The target is a putative NAD(P)H nitroreductase from Micrococcales.

Target sequence: MSEYGGPAYRALRRRRSHSKVTEEAPSREELEAYVAAMASVSDHSRMRPWRIIELRGKDRKKLAKGLAKASGEDRGKYIAKMTRAPLVLVIVVSPGDTRKVPLWEQEAVASGVAHLLGLLLHESGWGSIWKSGTHTRSKAVRKALGVRKPEYLLGWLHVGGIPERDRAEKPRKPLDLSRHLSGPG

Starting nanobody, numbered sequentially: QVQLQESGGGLVQAGGSLRLSCAASGSIYRIVRMGWYRQAPGKEREFVATINALGIPAYADSVKGRFTISRDNAKNTVYLQMNSLKPEDTAVYYCAVEALLTPDDEYYHLYWGQGTQVTVSS

The two are predicted to dock like this:
Amino acid sequence: MSEYGGPAYRALRRRRSHSKVTEEAPSREELEAYVAAMASVSDHSRMRPWRIIELRGKDRKKLAKGLAKASGEDRGKYIAKMTRAPLVLVIVVSPGDTRKVPLWEQEAVASGVAHLLGLLLHESGWGSIWKSGTHTRSKAVRKALGVRKPEYLLGWLHVGGIPERDRAEKPRKPLDLSRHLSGPG
Amino acid sequence: QVQLQESGGGLVQAGGSLRLSCAASGSIYRIVRMGWYRQAPGKEREFVATINALGIPAYADSVKGRFTISRDNAKNTVYLQMNSLKPEDTAVYYCAVEALLTPDDEYYHLYWGQGTQVTVSS
């Protein structure tokens, strides 16, 4: 273990995705603090081309019903999946003027927000996992949440407390740095 | 090693108030969350309230508006002000602290207090 690295480095090294969570969830007030911190995300012209939809209780079923409709699969299956966590945070891309900033750059900002939100949640002791899939961008899913073009979804975070038995996690395999950092050519 | 010192429980009539406290001591690098859980006889332990490192609380629906959690970071102490107590609040209340003991810890440790009895008579 290195003695170097400040809070951000250590938080990133520590972060894990948690698909199994408890029934506890951060309050709306706590979420507002995390979302407010996203003002610091690298963002061309400060467009802030994203928003978060908070789903709790029965609202989680709206997403499930959209997914079932889009896939043609059993509604009960998706309801079970979407209600496993007490809180679901839907990541929405809200595009601004694409003539000034191409859509892919705007989507990159929204993706950054999703990753950093997951990091802040974990730093605060919450478990989360980012989910998406084939039907994330479908009309049925978008309409189920009242999201209208030109907005679209990047997926959602399942959020809850980290189960006690999952708190001792195994080390990750290191990266092969030669595959991920190089000079030009 | 973390030690939790709980106090403030007792017997009170319905409608009354109690204030619980829990002080964490020992070698602690960072406390990410502190809070209270409770367990009534024959029931599973359930979440009551937590407060994170930013001072932002979360409450179980059953206690919202009646209980207030706060923390004193200088003393590593969490408080639960319990107002408008009901017989249903009768339980052993456990302090819980989530912490990193050193900067190098790879996961959050969860520590539990011994529990303090709260009894609300009707």
């Amino acid at each position: 273990m290195s003695e170097y690295g400040g809070p951000a480095y250590r938080a990133l090294r520590r972060r894990r995705s948690h698909s199994k969570v408890t029934e506890e969830a951060p309050s709306r007030e706590e979420l507002e603090a995390y979302v407010a911190a996203m003002a610091s995300v690298s963002d061309h012209s400060r467009m802030r081309p994203w928003r978060i939809i908070e789903l709790r209780g029965k609202d989680r079923k709206k997403l499930a019903k959209g997914l079932a409709k889009a896939s043609g699969e059993d509604r009960g299956k998706y309801i079970a999946k979407m209600t496993r966590a007490p809180l679901v945070l839907v990541i929405v891309v809200s595009p601004g003027d694409t003539r000034k900033v191409p859509l892919w750059e705007q989507e990159a900002v929204a993706s950054g927000v999703a990753h950093l939100l997951g990091l802040l949640l974990h730093e605060s002791g919450w478990g989360s996992i980012w989910k998406s899939g084939t039907h994330t961008r479908s009309k049925a899913v978008r309409k189920a949440l009242g999201v209208r073009k030109p907005e679209y979804l990047l997926g959602w975070l399942h959020v809850g407390g980290i189960p006690e038995r999952d708190r001792a996690e195994k080390p990750r395999k290191p990266l092969d740095l030669s595959r991920h950092l190089s000079g030009p050519g | 090693q973390v030690q939790l010192q709980e106090s403030g429980g007792g017997l009170v009539q319905a409608g009354g108030s109690l204030r619980l406290s829990c002080a964490a001591s020992g070698s602690i690098y960072r406390i990410v969350r502190m809070g209270w859980y409770r367990q009534a006889p024959g029931k599973e332990r359930e979440f009551v309230a937590t407060i994170n490192a930013l001072g932002i609380p979360a409450y179980a629906d059953s206690v919202k508006g009646r209980f207030t959690i706060s923390r004193d970071n200088a003393k590593n102490t969490v408080y639960l002000q319990m107002n408008s107590l009901k017989p249903e609040d009768t339980a052993v209340y456990y302090c819980a602290v989530e912490a990193l003991l050193t900067p190098d810890d790879e996961y959050y440790h969860l520590y539990w207090g011994q529990g303090t009895q709260v009894t609300v008579s009707s």

Every structure and binding outcome here comes from computational prediction, not measurement.

## Candidate 1: R33L, P103L, D105F

Q: Binder Arg33 hydrogen-bonds to the backbone of target Ser124 and Gly125, while Pro103 and Asp105 bond through their backbones to target Arg14. Do R33L, P103L and D105F make a better or worse binder?

A: A predicted worse binder, with no reliable pose. Leucine cannot supply arginine's hydrogen bonds, though any of the three mutations could be responsible. The starting design remains the reference.

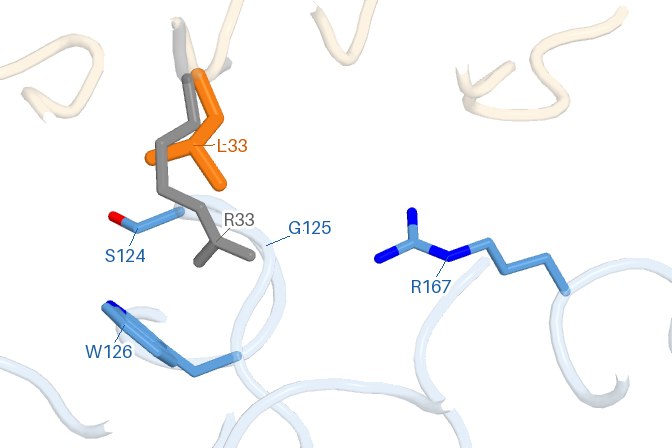
R33L overlaid on the earlier pose near target Ser124, Gly125 and Trp126, with the old side chain gray, the new orange and target residues blue. Here and below, any dashes link polar atoms that lie close in one sampled model; the description keeps to bonds found in a majority of the models.

## Candidate 2: L110Y

Q: Leu110, in the binder's CDR3 loop, rests against target Glu164 and Arg167. Does L110Y leave binding better or worse?

A: Far better, by prediction, and this becomes the reference. Tyr110 lies against target Ile162 and Arg167, its broad ring plausibly covering more nonpolar surface. Elsewhere, binder Val32 and Phe47 gain contacts, while Glu98 loses a salt bridge.

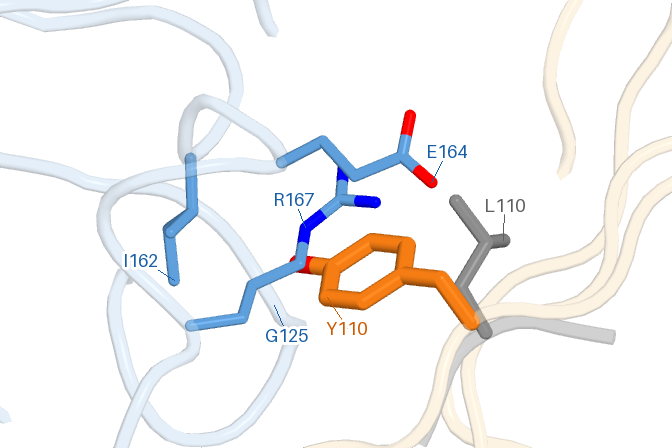
L110Y beside target Ile162, Glu164 and Arg167.

## Candidate 3: Y29W, P57L, Y108W

Q: Binder Tyr29 has no lasting contact, Pro57's backbone bonds to target Ser27, and Tyr108 nestles among target Arg14, His122, Gly125 and Ile162. Do Y29W, P57L and Y108W enhance binding?

A: No, predicted binding falls sharply, and no dependable pose emerges. Tryptophan may crowd the site around 108, but the mutations cannot be separated.

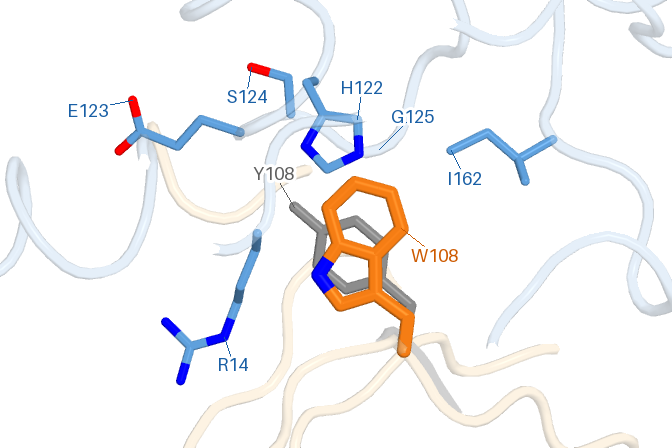
Y108W among target Arg14, His122, Gly125 and Ile162.

## Candidate 4: Y107L

Q: Tyr107, in the binder's CDR3, leans on target Ala168 and Glu169. How does Y107L compare with the reference?

A: It probably underperforms by a wide margin, and the model cannot place it with confidence. The ring may support the loop's shape as well as touching the target.

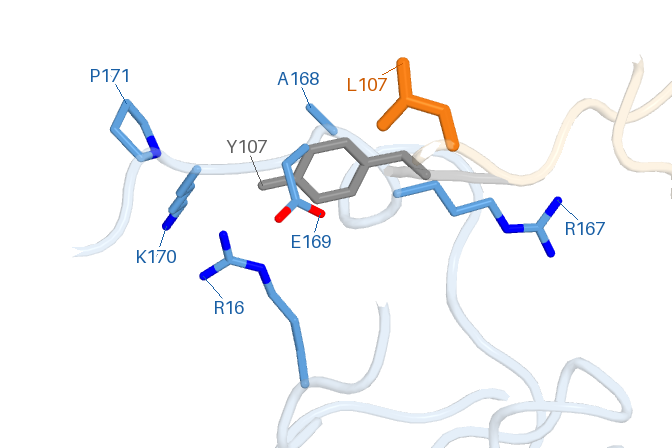
Y107L near target Ala168 and Glu169.

## Candidate 5: L100F

Q: Binder Leu100, also in CDR3, sits against target Arg14. Is the L100F variant a better or worse binder?

A: A much worse one, in the prediction, with no trustworthy pose. Aromatic rings often stack well on arginine, but this spot may lack room for one.

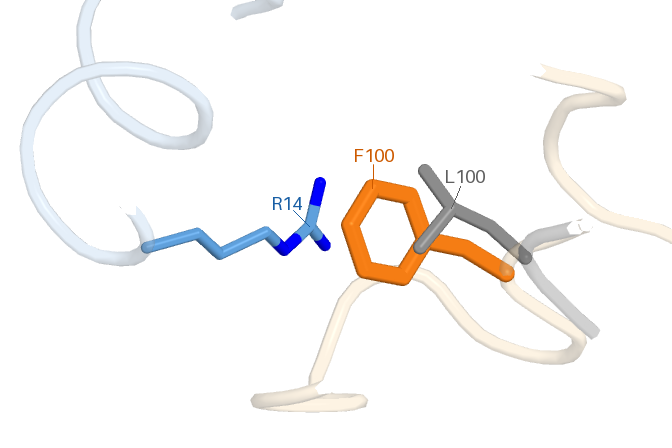
L100F next to target Arg14.

## Candidate 6: Y107W

Q: Binder Tyr107 still touches target Ala168 and Glu169. Does Y107W leave binding better or worse?

A: Far worse, as modelled. Trp107 shifts to target Glu169 and Lys170, and binder Tyr108 loses target Ile162. With both leucine and tryptophan faring badly, the position seems to need tyrosine's particular shape or hydroxyl.

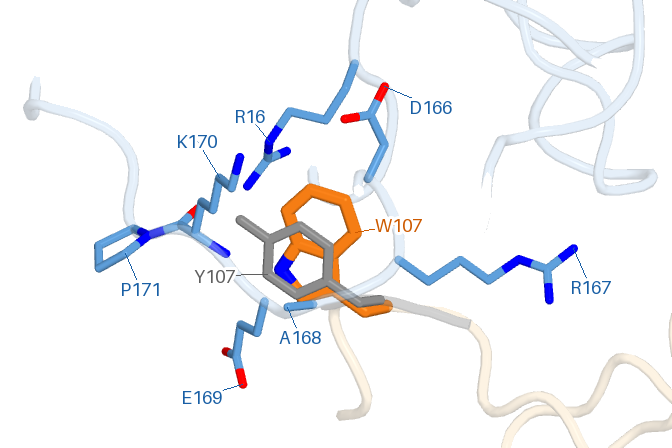
Y107W near target Ala168, Glu169 and Lys170.

## Candidate 7: R30L, N52D, P103K

Q: Binder Arg30 forms a salt bridge with target Glu123, Asn52 hydrogen-bonds to target Glu30, and Pro103 touches target Arg10. Do R30L, N52D and P103K enhance binding?

A: No, computed binding drops steeply, without a credible pose. All three look electrostatically costly: one removes a salt bridge, and two put like charges together.

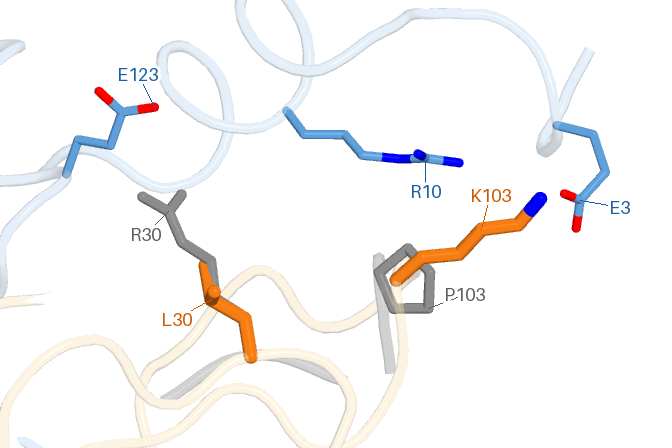
P103K and R30L overlaid on the earlier pose, with target Arg10 and Glu123.

## Candidate 8: R33K, N52P, P57G

Q: Binder Arg33 contacts target Ser124 and Trp126. In CDR2, Asn52 bonds to target Glu30 and Pro57 to target Ser27. How do R33K, N52P and P57G compare with the reference?

A: They probably outperform it, and all three carry forward. Lys33 bonds to the backbone of target Gly125, Pro52 rests on target Glu30, and Gly57 keeps the Ser27 bond. Moving the proline may settle CDR2 more favorably, though no single mutation can take the credit.

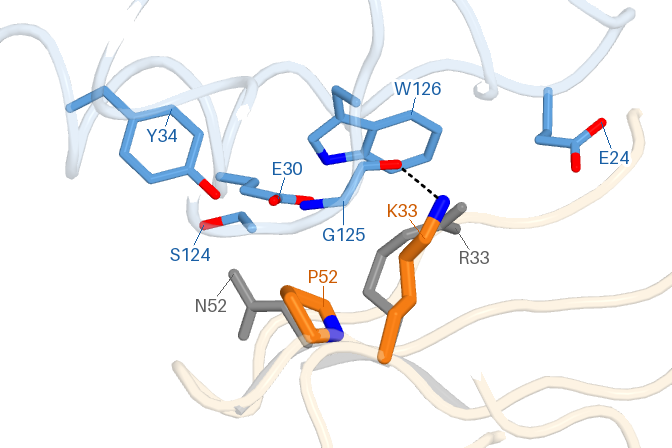
R33K and N52P near target Glu30, Gly125 and Trp126.

## Candidate 9: D104T

Q: Asp104, in the binder's CDR3, makes a salt bridge with target Arg10. Does D104T give a better or worse binder?

A: A worse one, the prediction says. Thr104 touches target Glu3 instead, and binder Pro103 slips off Arg10. The negative charge likely helps hold the loop beside this basic helix.

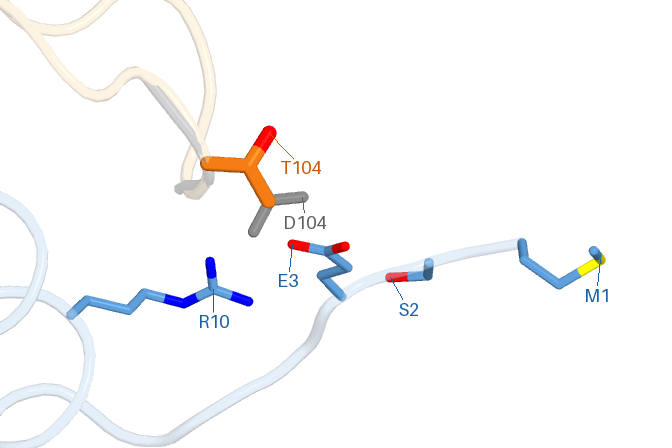
D104T near target Glu3 and Arg10.

## Candidate 10: G57P, E98R, Y110L

Q: Binder Gly57 bonds to target Ser27, Glu98 touches target Gly125, and Tyr110 lies on target Glu164 and Arg167. Do G57P, E98R and Y110L leave binding better or worse?

A: Neither; predicted binding is about equal, so the reference stays. Pro57 keeps the Ser27 bond and Leu110 retains only Glu164. Arg98 bonds to the backbone of target Ile162 and Pro163, perhaps offsetting the lost ring.

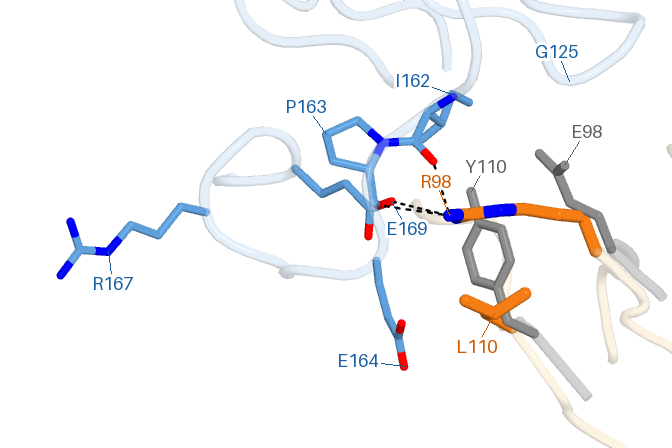
E98R and Y110L near target Ile162, Pro163 and Glu164.

## Candidate 11: K33R

Q: Lys33, in the binder's CDR1, bonds to target Gly125 and lies against Trp126. Does K33R enhance binding?

A: No, modelled binding is essentially unchanged, and the reference keeps lysine. Arg33 stays on Trp126 and trades the Gly125 bond for a salt bridge with target Glu24. Either long, positive side chain seems to serve.

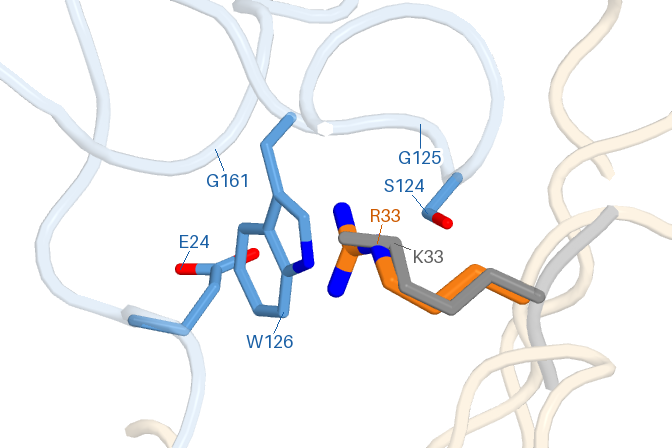
K33R near target Glu24, Gly125 and Trp126.

## Candidate 12: V32D, L54W, Y108E

Q: Binder Val32 touches target Ser124, Leu54 touches target Tyr34, and Tyr108 contacts target Arg14, His122 and Ile162. How do V32D, L54W and Y108E compare with the reference?

A: They probably fall far short, yielding no convincing pose. Two packing residues become acids near target Glu123, which may cost both contact and charge compatibility. The bulkier Trp54 could also contribute.

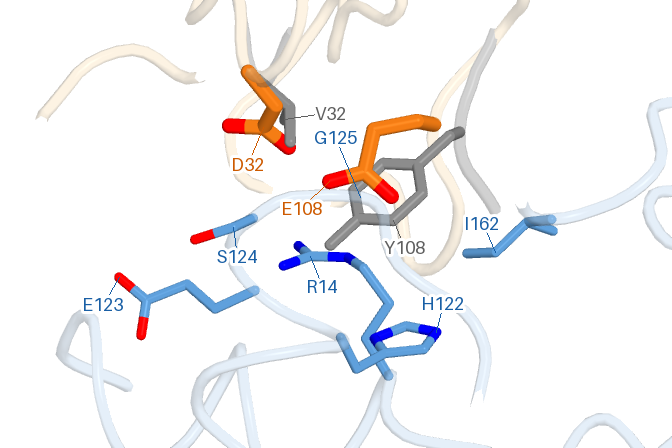
Y108E and V32D overlaid on the earlier pose near target His122, Glu123 and Ser124.

## Candidate 13: K33R, E98L, Y108F

Q: Binder Lys33 and Glu98 both touch target Gly125, while Tyr108 bonds to the backbone of target His122. Do K33R, E98L and Y108F make a better or worse binder?

A: A predicted better binder, and the new reference. Arg33 forms a salt bridge with target Glu30, Leu98 covers Gly125, and Phe108 sits among target Arg14, His122, Gly125 and Ile162. Since K33R alone was neutral, the gain plausibly involves one or both nonpolar replacements, which should be easier to bury.

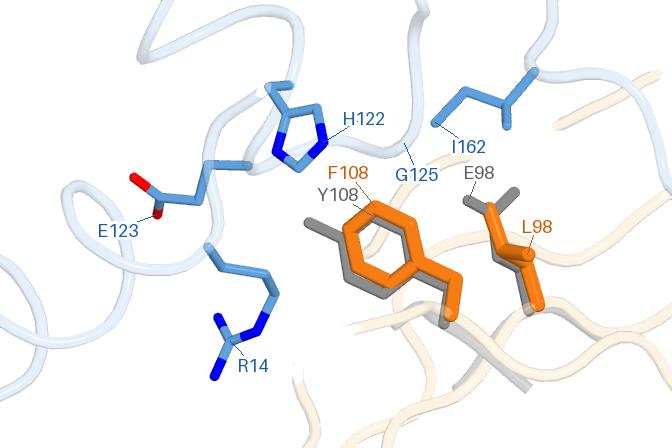
Y108F and E98L near target His122, Gly125 and Ile162.

## Candidate 14: L98R, F108R, Y110L

Q: Binder Leu98 covers target Gly125, while Phe108 and Tyr110 both press on target Ile162. Do L98R, F108R and Y110L leave binding better or worse?

A: Worse, by prediction. Arg98 bonds to target Ile162 and Pro163, Arg108 bonds to target His122, and Leu110 touches only target Glu164. The new hydrogen bonds apparently cannot make up for two lost rings.

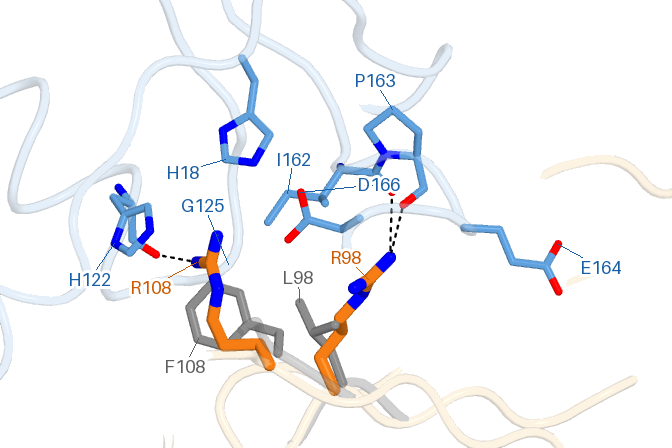
F108R and L98R near target His122, Ile162 and Pro163.

## Candidate 15: V32K, Y107F, Y110E

Q: Binder Val32 touches target Ser124, Tyr107 grazes target Arg16, Ala168 and Glu169, and Tyr110 contacts target Ile162 and Glu164. Do V32K, Y107F and Y110E enhance binding?

A: No, expected binding is much reduced. Lys32 gains a salt bridge with target Glu123 and Phe107 meets Arg16 and Glu169, but Glu110 puts a negative charge beside Glu164. That repulsion is one suspect, and the missing hydroxyl at 107 another.

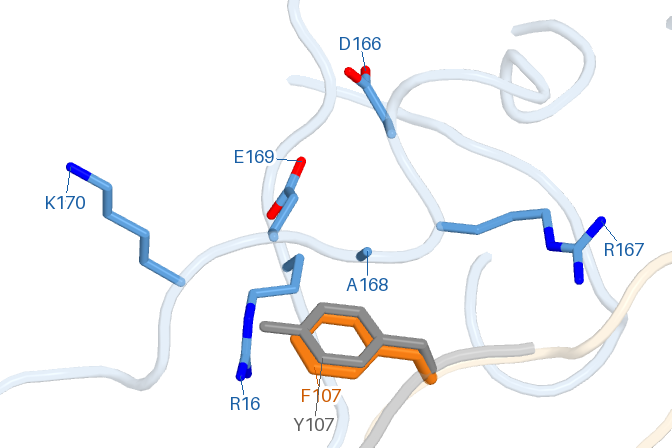
Y107F near target Arg16, Ala168 and Glu169.

## Candidate 16: G57T, D105S, E106Y

Q: Binder Gly57 and Asp105 make backbone bonds to target Ser27 and Arg14 respectively, and Glu106 skims target Arg14 and Arg16. How do G57T, D105S and E106Y compare with the reference?

A: They probably underperform it badly. Ser105 keeps its bond and Tyr106 makes little contact, but Thr57 lets go of Ser27, and binder Phe47 and Ala58 lose nearby contacts. CDR2 may be displaced, and removing two acids beside target arginines could also hurt.

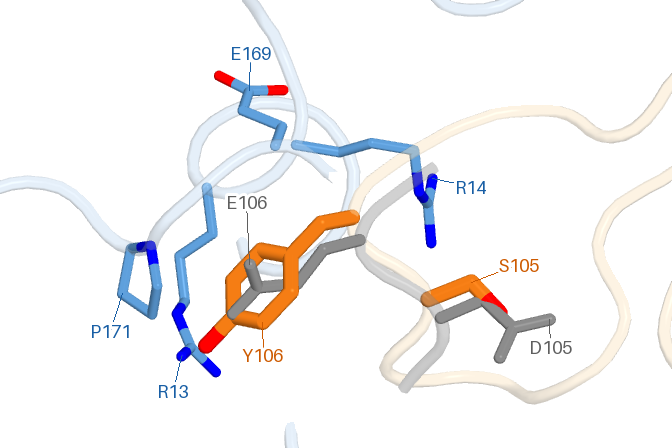
E106Y and D105S near target Arg13 and Arg14.

## Candidate 17: L100E, Y107Q, Y110L

Q: Binder Leu100 rests on target Arg14, Tyr107 brushes target Ala168 and Glu169, and Tyr110 bonds to target Ile162. Do L100E, Y107Q and Y110L give a better or worse binder?

A: A worse one, as computed. Glu100 forms a salt bridge with Arg14, but Gln107 hardly reaches the target and Leu110 loses Ile162. The lost packing seems to outweigh the new charge pair.

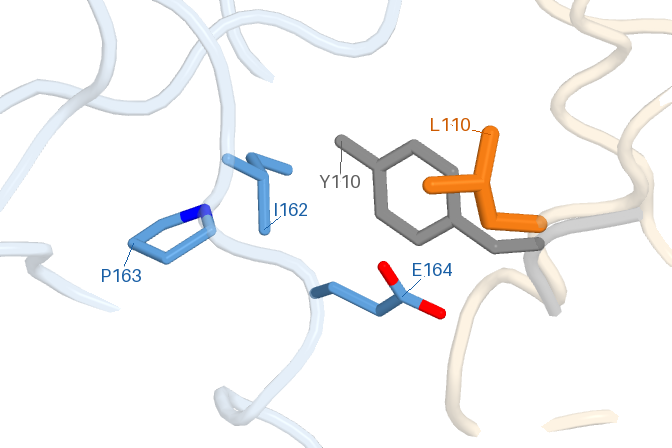
Y110L beside target Ile162, Pro163 and Glu164.

## Candidate 18: R33F, I56K, L100E

Q: Binder Arg33 contacts target Glu30, Ser124 and Trp126, Ile56 lies on target Glu29 and Glu30, and Leu100 meets target Arg14. Do R33F, I56K and L100E leave binding better or worse?

A: Far worse, in the prediction, with no settled pose. Phenylalanine cannot replace arginine's polar bonds, and two hydrophobic contacts give way to charges, so the cause may be shared.

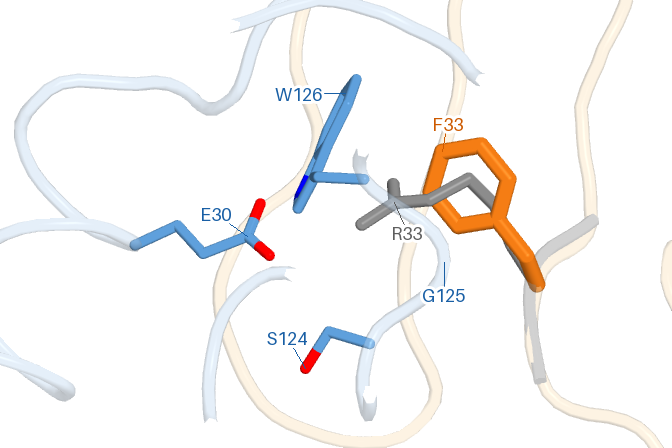
R33F overlaid on the earlier pose near target Glu30, Ser124 and Trp126.

## What the predictions favor

The best design is candidate 13, which carries N52P, P57G, E98L, Y108F and L110Y. It is predicted to bind far better than the start, with a confidently modelled interface.

Final sequence: QVQLQESGGGLVQAGGSLRLSCAASGSIYRIVRMGWYRQAPGKEREFVATIPALGIGAYADSVKGRFTISRDNAKNTVYLQMNSLKPEDTAVYYCAVLALLTPDDEYFHYYWGQGTQVTVSS

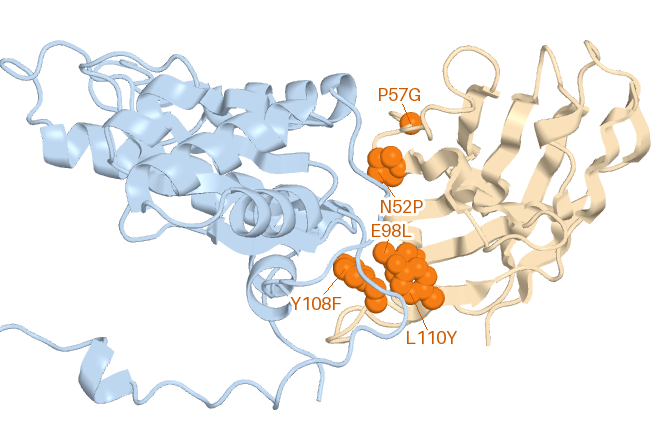
The final complex, with the target pale blue, the binder pale orange and side chains that differ from the start as orange spheres.

The predictions favor nonpolar cover for target His122, Gly125 and Ile162, supplied by binder Leu98, Phe108 and Tyr110. Tyrosine at 110 is the only gain traced to a single mutation. They also favor arginine or lysine at binder position 33, against target Trp126, and an acid at 104, near target Arg10. Binder Leu100 suits target Arg14, and Tyr107 appears important despite its light contacts.

Along the target's stretch from Glu23 to Glu30, the modelled interface uses binder Tyr37, Phe47, Pro52 and Ile56, plus a backbone bond that either glycine or proline at 57 preserves.

The predictions argue against phenylalanine at binder position 100 and against replacing Tyr107. With less certainty, because these mutations came in groups, they also disfavor hydrophobic residues at 33, charge or extra bulk at 108, and an acid at 110.